Side-chain changes in a minibinder against a tetratricopeptide repeat protein

The starting design was a 64-residue minibinder set against a mostly helical surface of a tetratricopeptide repeat protein from Gammaproteobacteria. All structures were generated by modelling, and effects on binding were predicted from them, not measured.

Target sequence: MSISTRTMLRLSLVGLLFLGACASSDGARKGAGSAQTMTRENAIRDVRVDTDEQEVAQLWDAAERARRENNDSVALRILYEALEIDPQSPILWSRSAEIQLDNEQPAQAENFAMRSNSFAKDNRALLHRNWMIIEHARNQRGDLLGVRSAHKKVQEYQAR

Starting design: MDSERLEEMADYLERRERANGGDDPSQRLDPALMRVYLRGRFPDASSEEIQAGVELMLRRRAER

Modelled complex:
């Protein structure tokens, strides 16, 4: 997803949706789309999405605590739980890749970092971290041509 | 529950496992990661369908 689904969610939920009168006023202005005043169903859906964001954030914090305690297997399980909620999060895939690299699982680390890249869009800082992970994973596997090509990508995103 | 869809789920998981390390047992996908992959690939699937897809994949693995 190019645009964070979180951006859409911020518009839909926080407090401002309480102003259904404003939304219905805006809806009355629209010549076409019925002024879709915030319906109960739309409000419920928006609250669910915001709740998912909060749950993912809590899981992220728990995974980070587990990582600081050197419990990498626990951290990965927690990150997988977060990914079941948000399977296209490039940050969750990237963190999982870092842990797999540290656990000497370079094939998995590279696969996860590449998946993170497929969702990262124009997040150049994240792309830089992911290509560093890929470079290190390829080095652990002895893929010398792959290391060279990954290093060029690292350099591409480094000077921002 | 559509049996063709469950077969598609298991096929997809086998491709993910092959990409992860082929037949190396240490590179097998655990069930939690399987659910993650199915959630991303089949966003409309129910939790029951996801679980059934994982179980089909595990049955296929056991029969190999």
């Amino acid at each position: 997803m190019s645009i964070s689904t979180r951006t859409m969610l911020r518009l839909s939920l926080v407090g401002l949706l309480f102003l259904g009168a404003c939304a219905s006023s805006d809806g009355a202005r629209k010549g076409a789309g019925s002024a879709q005043t915030m319906t109960r169903e739309n409000a419920i859906r928006d609250v669910r999405v915001d709740t998912d964001e909060q749950e993912v954030a809590q899981l992220w914090d728990a995974a980070e605590r587990a990582r600081r305690e050197n419990n990498d297997s626990v951290a990965l399980r927690i990150l997988y739980e977060a990914l079941e909620i948000d399977p296209q999060s490039p940050i969750l895939w990237s963190r999982s890749a870092e842990i797999q690299l540290d656990n000497e699982q370079p094939a998995q680390a590279e696969n996860f970092a590449m998946r993170s890249n497929s969702f990262a869009k124009d997040n150049r800082a994240l792309l830089h971290r992911n290509w560093m992970i890929i470079e290190h994973a390829r080095n652990q596997r002895g893929d010398l041509l792959g290391v060279r090509s990954a290093h060029k990508k690292v350099q591409e995103y480094q000077a921002r | 529950m559509d049996s063709e869809r469950l077969e598609e789920m298991a096929d997809y998981l086998e491709r993910r496992e092959r990409a992860n390390g082929g037949d190396d047992p240490s590179q097998r996908l655990d069930p939690a990661l399987m659910r993650v992959y199915l959630r991303g690939r089949f966003p409309d699937a129910s939790s029951e369908e996801i679980q059934a897809g994982v179980e089909l994949m595990l049955r296929r693995r056991a029969e190999r």

The binder's second helix supplied most of the interface. Its Ala32, Leu33 and Val36 covered a hydrophobic patch formed by target Tyr80, Leu83, Trp93 and Phe112. Around them, binder Arg35 formed a salt bridge with target Glu84, Tyr37 lay against target Trp93 and Arg115, and Arg39 rested on target Pro87. From the first helix and the following loop, Ala19, Asn20 and Gln27 reached target Asn111, Gln108 and Gln105, respectively. Each round altered the template, meaning the best design so far, and was judged against it.

1. Asp30Phe+Tyr37Ile sent computed binding sharply down. Binder Asp30, in the loop, had only grazed target Tyr80, whereas Tyr37 had lain against target Trp93 and Arg115. The variant could not be placed reliably, so its contacts were unknown. Both changes removed polar groups, and either could have caused the loss.

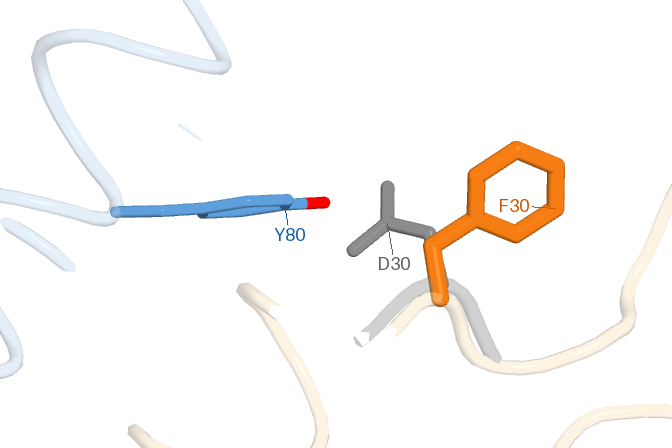
Asp30Phe overlaid on the template's pose near target Tyr80, with the old side chain in gray, the new one in orange and the target in blue. These views use one predicted model apiece and draw its polar contacts as dashes; the text counts only contacts that most of the models share.

2. Asp30Gly+Arg39Tyr was predicted to be strongly deleterious, and no dependable binding arrangement emerged. Glycine may have loosened the binder's loop, or a rigid ring may have fitted poorly where flexible Arg39 had met target Pro87. The two effects could not be separated.

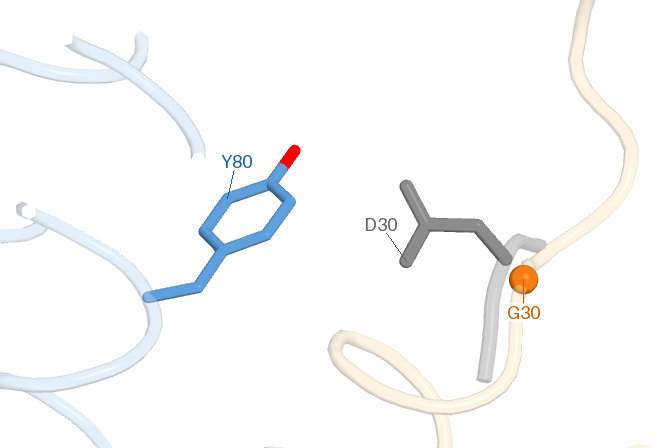
Asp30Gly beside target Tyr80, superimposed on the template's pose.

3. With Ala32Trp+Arg35Asn, the modelled interface deteriorated severely and the binder's position became uncertain. A bulky indole replaced the methyl group next to target Tyr80, while a short, neutral amide replaced the salt-bridge partner of target Glu84. Crowding and lost charge pairing were both plausible causes.

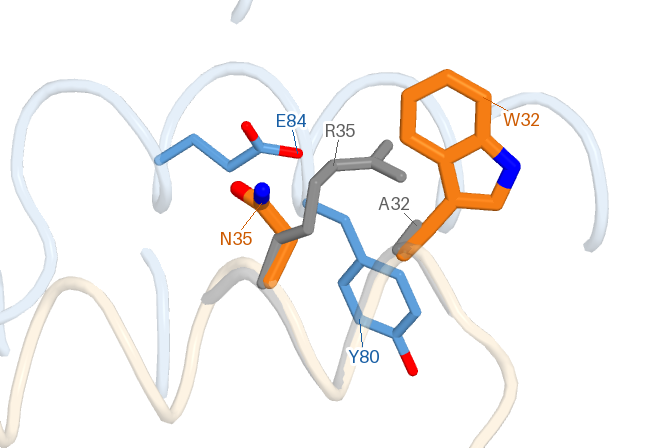
Ala32Trp+Arg35Asn on the template's pose, with target Tyr80 and Glu84.

4. Arg35Ile alone underperformed greatly in silico, yielding no trustworthy placement. The arginine had both lain along target Glu84 and paired with its carboxylate. Isoleucine offers neither the reach nor the charge, which suggested that a hydrophobic side chain was a poor substitute beside this acid.

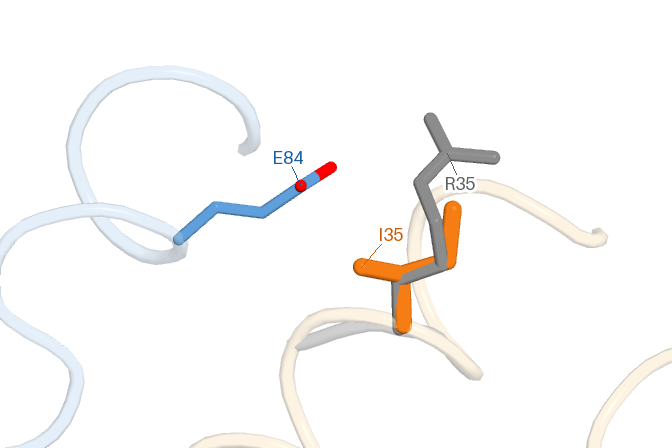
Arg35Ile and target Glu84, shown in the template's pose.

5. Computed binding fell steeply with Ala32Met+Gly40Gln. Both changes enlarged small binder residues, one touching target Tyr80 and the other just brushing target Pro87. The longer side chains may have held the helix away from the target, but the model was too uncertain to show this or to implicate either change.

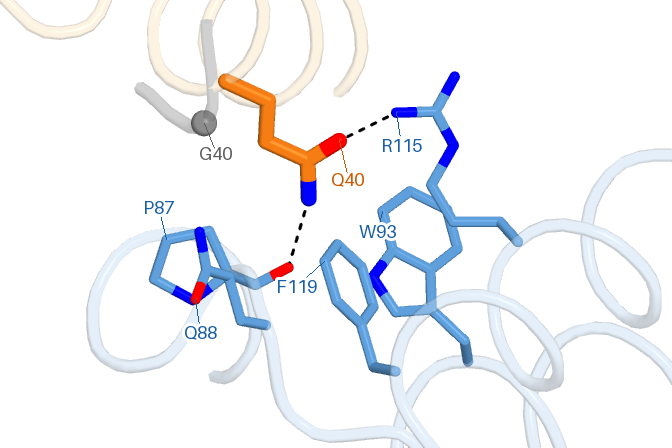
Gly40Gln among target Pro87, Gln88, Trp93, Arg115 and Phe119.

6. The single change Ala32Phe was predicted to be highly deleterious. Alanine had sat against target Tyr80, and although two aromatic rings can stack favourably, this variant found no well-defined position. The likely reading was that the space beside the tyrosine could take a methyl group but not a ring.

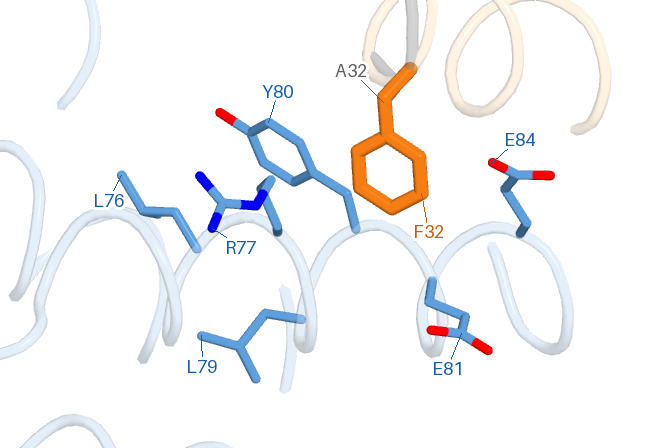
Ala32Phe laid onto the template's pose, near target Arg77, Tyr80, Glu81 and Glu84.

7. Ala32Ile underperformed the template by a wide margin in silico. Isoleucine still touched target Tyr80, but binder Val36 no longer did. New salt bridges, from binder Asp30 to target Arg77 and from binder Arg39 to target Glu84, did not compensate. The branched side chain may have disturbed the seating of the helix, consistent with the other enlargements at this position.

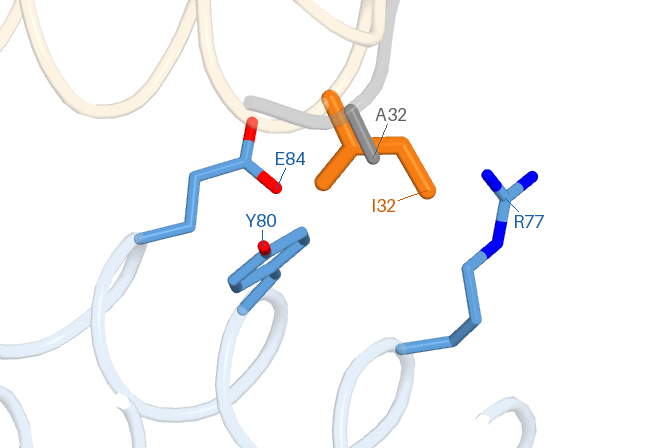
Ala32Ile with target Arg77, Tyr80 and Glu84.

8. Pro31Ser brought computed binding down. Neither residue made a persistent contact with the target, yet neighbouring binder Ala32 lost its contact with target Tyr80. The effect was presumably indirect: proline restricts the backbone and may have helped to position the start of the second helix.

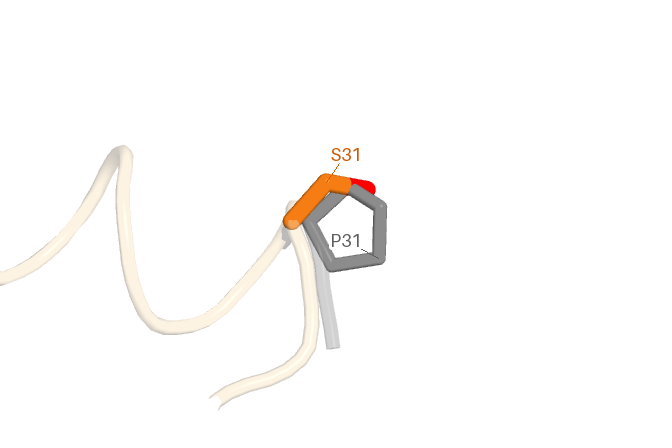
Pro31Ser, with no target residue near enough to be drawn.

9. When Arg35Asn was tested by itself, the modelled interface deteriorated greatly, and no reliable complex was obtained. This change was therefore damaging even without the tryptophan of round 3. Asparagine can donate hydrogen bonds, but it was probably too short, as well as lacking the charge, to replace arginine opposite target Glu84.

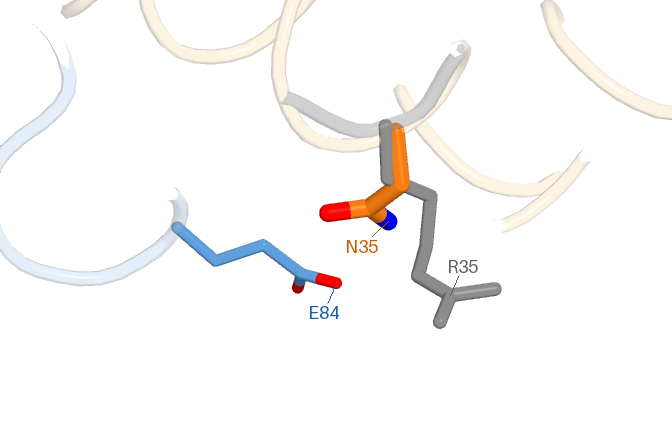
Arg35Asn near target Glu84, overlaid on the template's pose.

10. Tyr37Leu lowered computed binding drastically and left the binder's placement unresolved. Tyrosine had contacted both target Trp93 and Arg115. Leucine kept hydrophobic character but gave up the ring and hydroxyl, so a purely aliphatic side chain seemed ill suited to a site bordered by a positive charge.

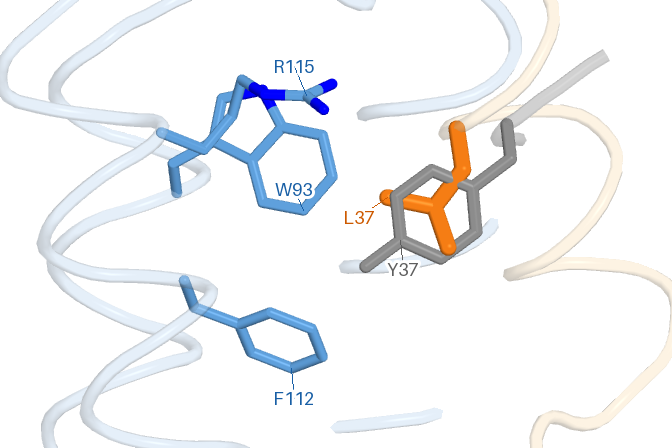
Tyr37Leu beside target Trp93, Phe112 and Arg115.

11. Asp30Arg+Arg35Thr was predicted to be severely deleterious. The pair reversed a loop charge near target Tyr80 and removed the arginine that had bridged to target Glu84. No credible geometry was available to inspect. Losing Arg35 could have sufficed, given rounds 4 and 9, so the effect of Asp30Arg remained unknown.

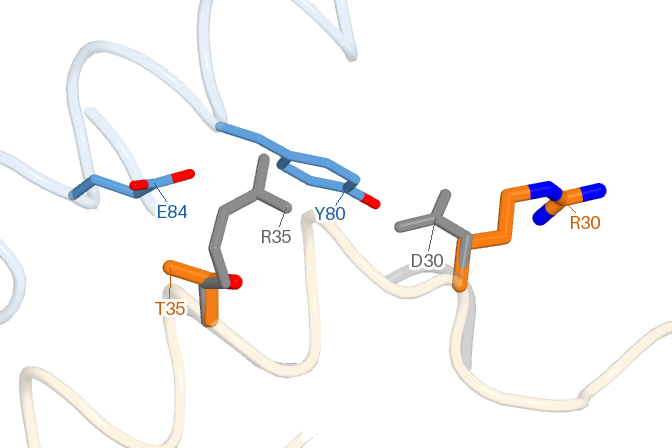
Asp30Arg+Arg35Thr superimposed on the template's pose, with target Tyr80 and Glu84.

12. Arg35Lys+Gly40Tyr underperformed heavily in silico, with no settled position on the target. Lysine preserved the positive charge facing target Glu84, though not arginine's hydrogen-bonding geometry, while tyrosine added considerable bulk near target Pro87. Because they came together, the round did not establish whether lysine alone would be tolerated.

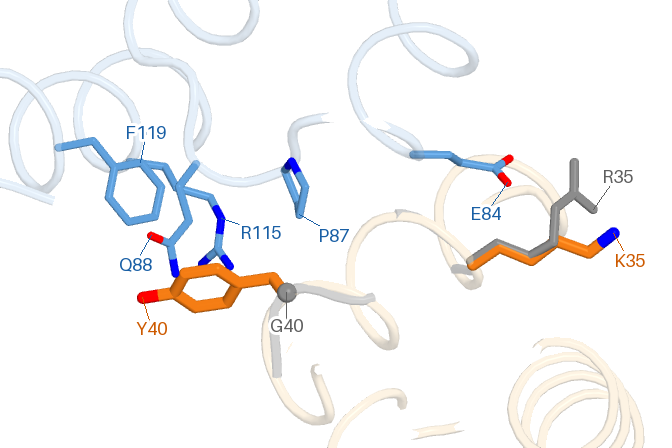
Arg35Lys+Gly40Tyr on the template's pose, with target Glu84, Pro87, Gln88, Arg115 and Phe119.

13. The modelled interface deteriorated sharply with Leu33Ile+Val36Ala, and new contacts could not be assigned. Both original residues had touched target Tyr80 and Trp93, with Leu33 also reaching target Phe112 and Val36 reaching target Leu83. Moving the branch point of one and shortening the other probably spoiled the hydrophobic fit, though their separate shares were unknown.

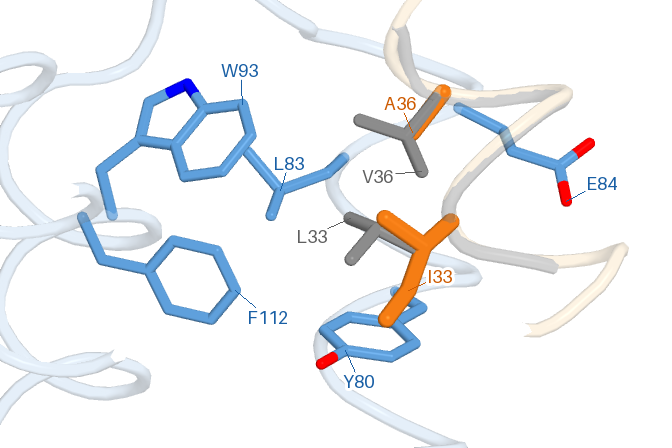
Leu33Ile+Val36Ala in the template's pose, against target Tyr80, Leu83, Glu84, Trp93 and Phe112.

14. Leu33Phe+Arg39Leu produced a large drop in computed binding. Phenylalanine may have been too big for leucine's place among target Tyr80, Trp93 and Phe112, while the second change removed a long, charged side chain beside target Pro87. Without a dependable model of the complex, neither explanation could be preferred.

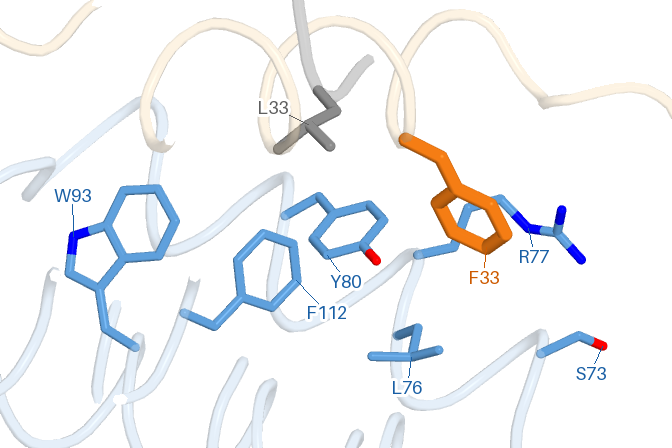
Leu33Phe with target residues including Tyr80, Trp93 and Phe112.

15. Tyr37Glu was predicted to be beneficial, and this variant replaced the starting design as the template. Glutamate exchanged tyrosine's packing against target Trp93 and Arg115 for a salt bridge with Arg115. The binder's first helix also gained contacts: Tyr12 hydrogen-bonded to that arginine, Arg16 lay against it, and Asn20 met target Asn111. Binder Ala32 and Val36 lost touch with target Tyr80. Set beside the leucine result, this suggested that complementing Arg115 mattered more here than hydrophobic bulk.

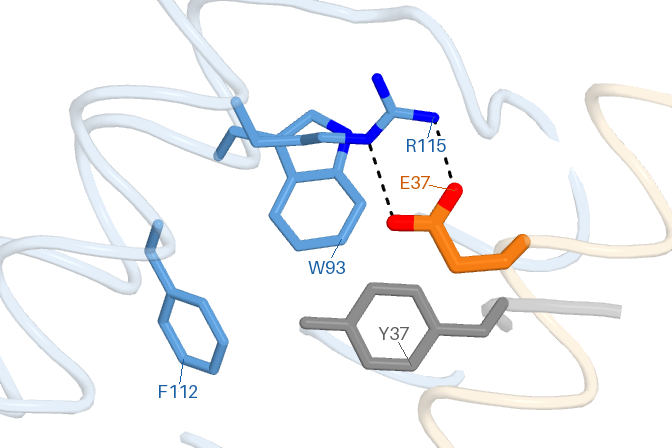
Tyr37Glu beside target Trp93, Phe112 and Arg115.

16. Gly40Asp underperformed the new template in silico. In that template, glycine made a backbone hydrogen bond to target Gln88. Aspartate bonded to Gln88, touched target Pro87 and formed a salt bridge with target Arg115, and binder Ala32 regained target Tyr80. However, binder Tyr12 and Arg16 lost Arg115, and binder Ser26 lost its backbone hydrogen bond to target Gln108. The added acid may have disrupted a more favourable arrangement around the arginine.

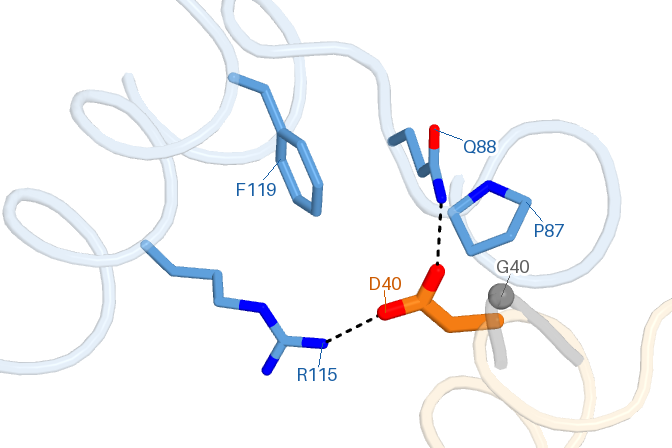
Gly40Asp with target Pro87, Gln88, Arg115 and Phe119.

17. Computed binding went far down with Asn20Asp. The binder shifted, and this residue moved from target Asn111 to Gln108. Binder Arg16, Ser26 and Gln27 lost their respective contacts with target Arg115, Gln108 and Ala107, while Gln27 gained a hydrogen bond to target Gln105 and binder Asp30 met target Tyr80. Since the two side chains are similar in size, the new charge or the missing amide donor was the likely cause.

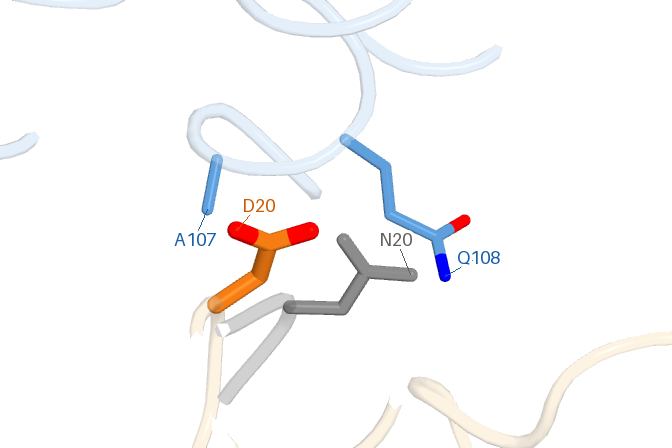
Asn20Asp near target Ala107 and Gln108, with the earlier binder laid onto the new pose.

18. With Arg28Lys+Val36Ile, the modelled interface improved, and both changes were kept. Isoleucine retained valine's contacts with target Leu83, Glu84, Pro87 and Trp93 and added target Tyr80, which binder Ala32 also regained. Binder Lys28 only skimmed target Gln108, and the backbone hydrogen bonds to that residue from binder positions 26 and 28 disappeared. Fuller packing by isoleucine's extra carbon was a plausible explanation, but neither change was tested alone.

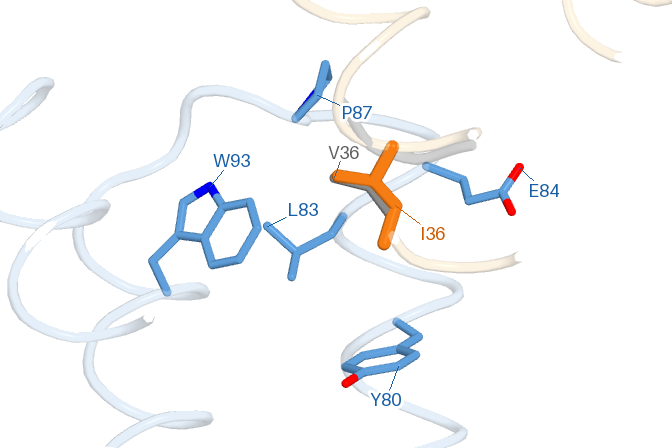
Val36Ile against target Tyr80, Leu83, Glu84, Pro87 and Trp93.

The best design overall carried Arg28Lys+Val36Ile+Tyr37Glu. It far outperformed the starting design in silico, and its interface was predicted with confidence.

Final design: MDSERLEEMADYLERRERANGGDDPSQKLDPALMRIELRGRFPDASSEEIQAGVELMLRRRAER

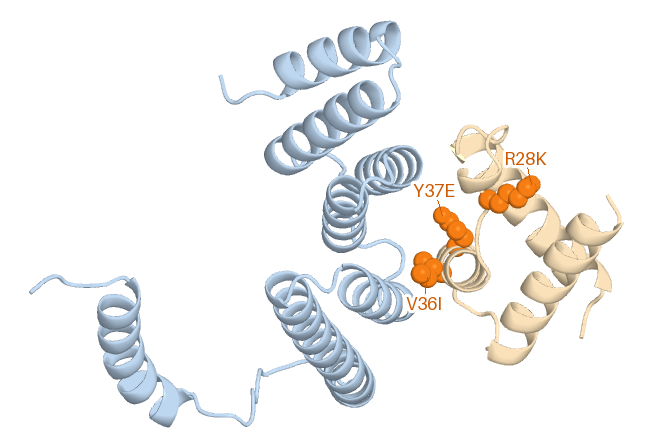
The final complex, with the target in pale blue, the binder in pale orange and side chains that differ from the start as orange spheres.

For this target, the predictions favoured a helix with a closely fitted hydrophobic centre and complementary charges at its edges. At the centre, binder Leu33 met target Tyr80, Trp93 and Phe112, and binder Ile36 spanned the surface from target Tyr80 to Pro87 and Trp93. Medium-sized aliphatic side chains appeared to suit both positions, although each was varied only in pairs. At the edges, binder Arg35 and Arg39 paired with target Glu84, while binder Glu37, joined by Tyr12, engaged target Arg115. The models also preferred that the binder keep small residues at 32 and 40, proline at 31 and a neutral amide at 20, facing target Asn111.

The predictions disfavoured added bulk at binder position 32, loss of the arginine at 35, an aliphatic residue at 37, and aspartate at 20 or 40. An extra salt bridge did not ensure better computed binding when it came at the cost of existing contacts around target Tyr80 or Arg115.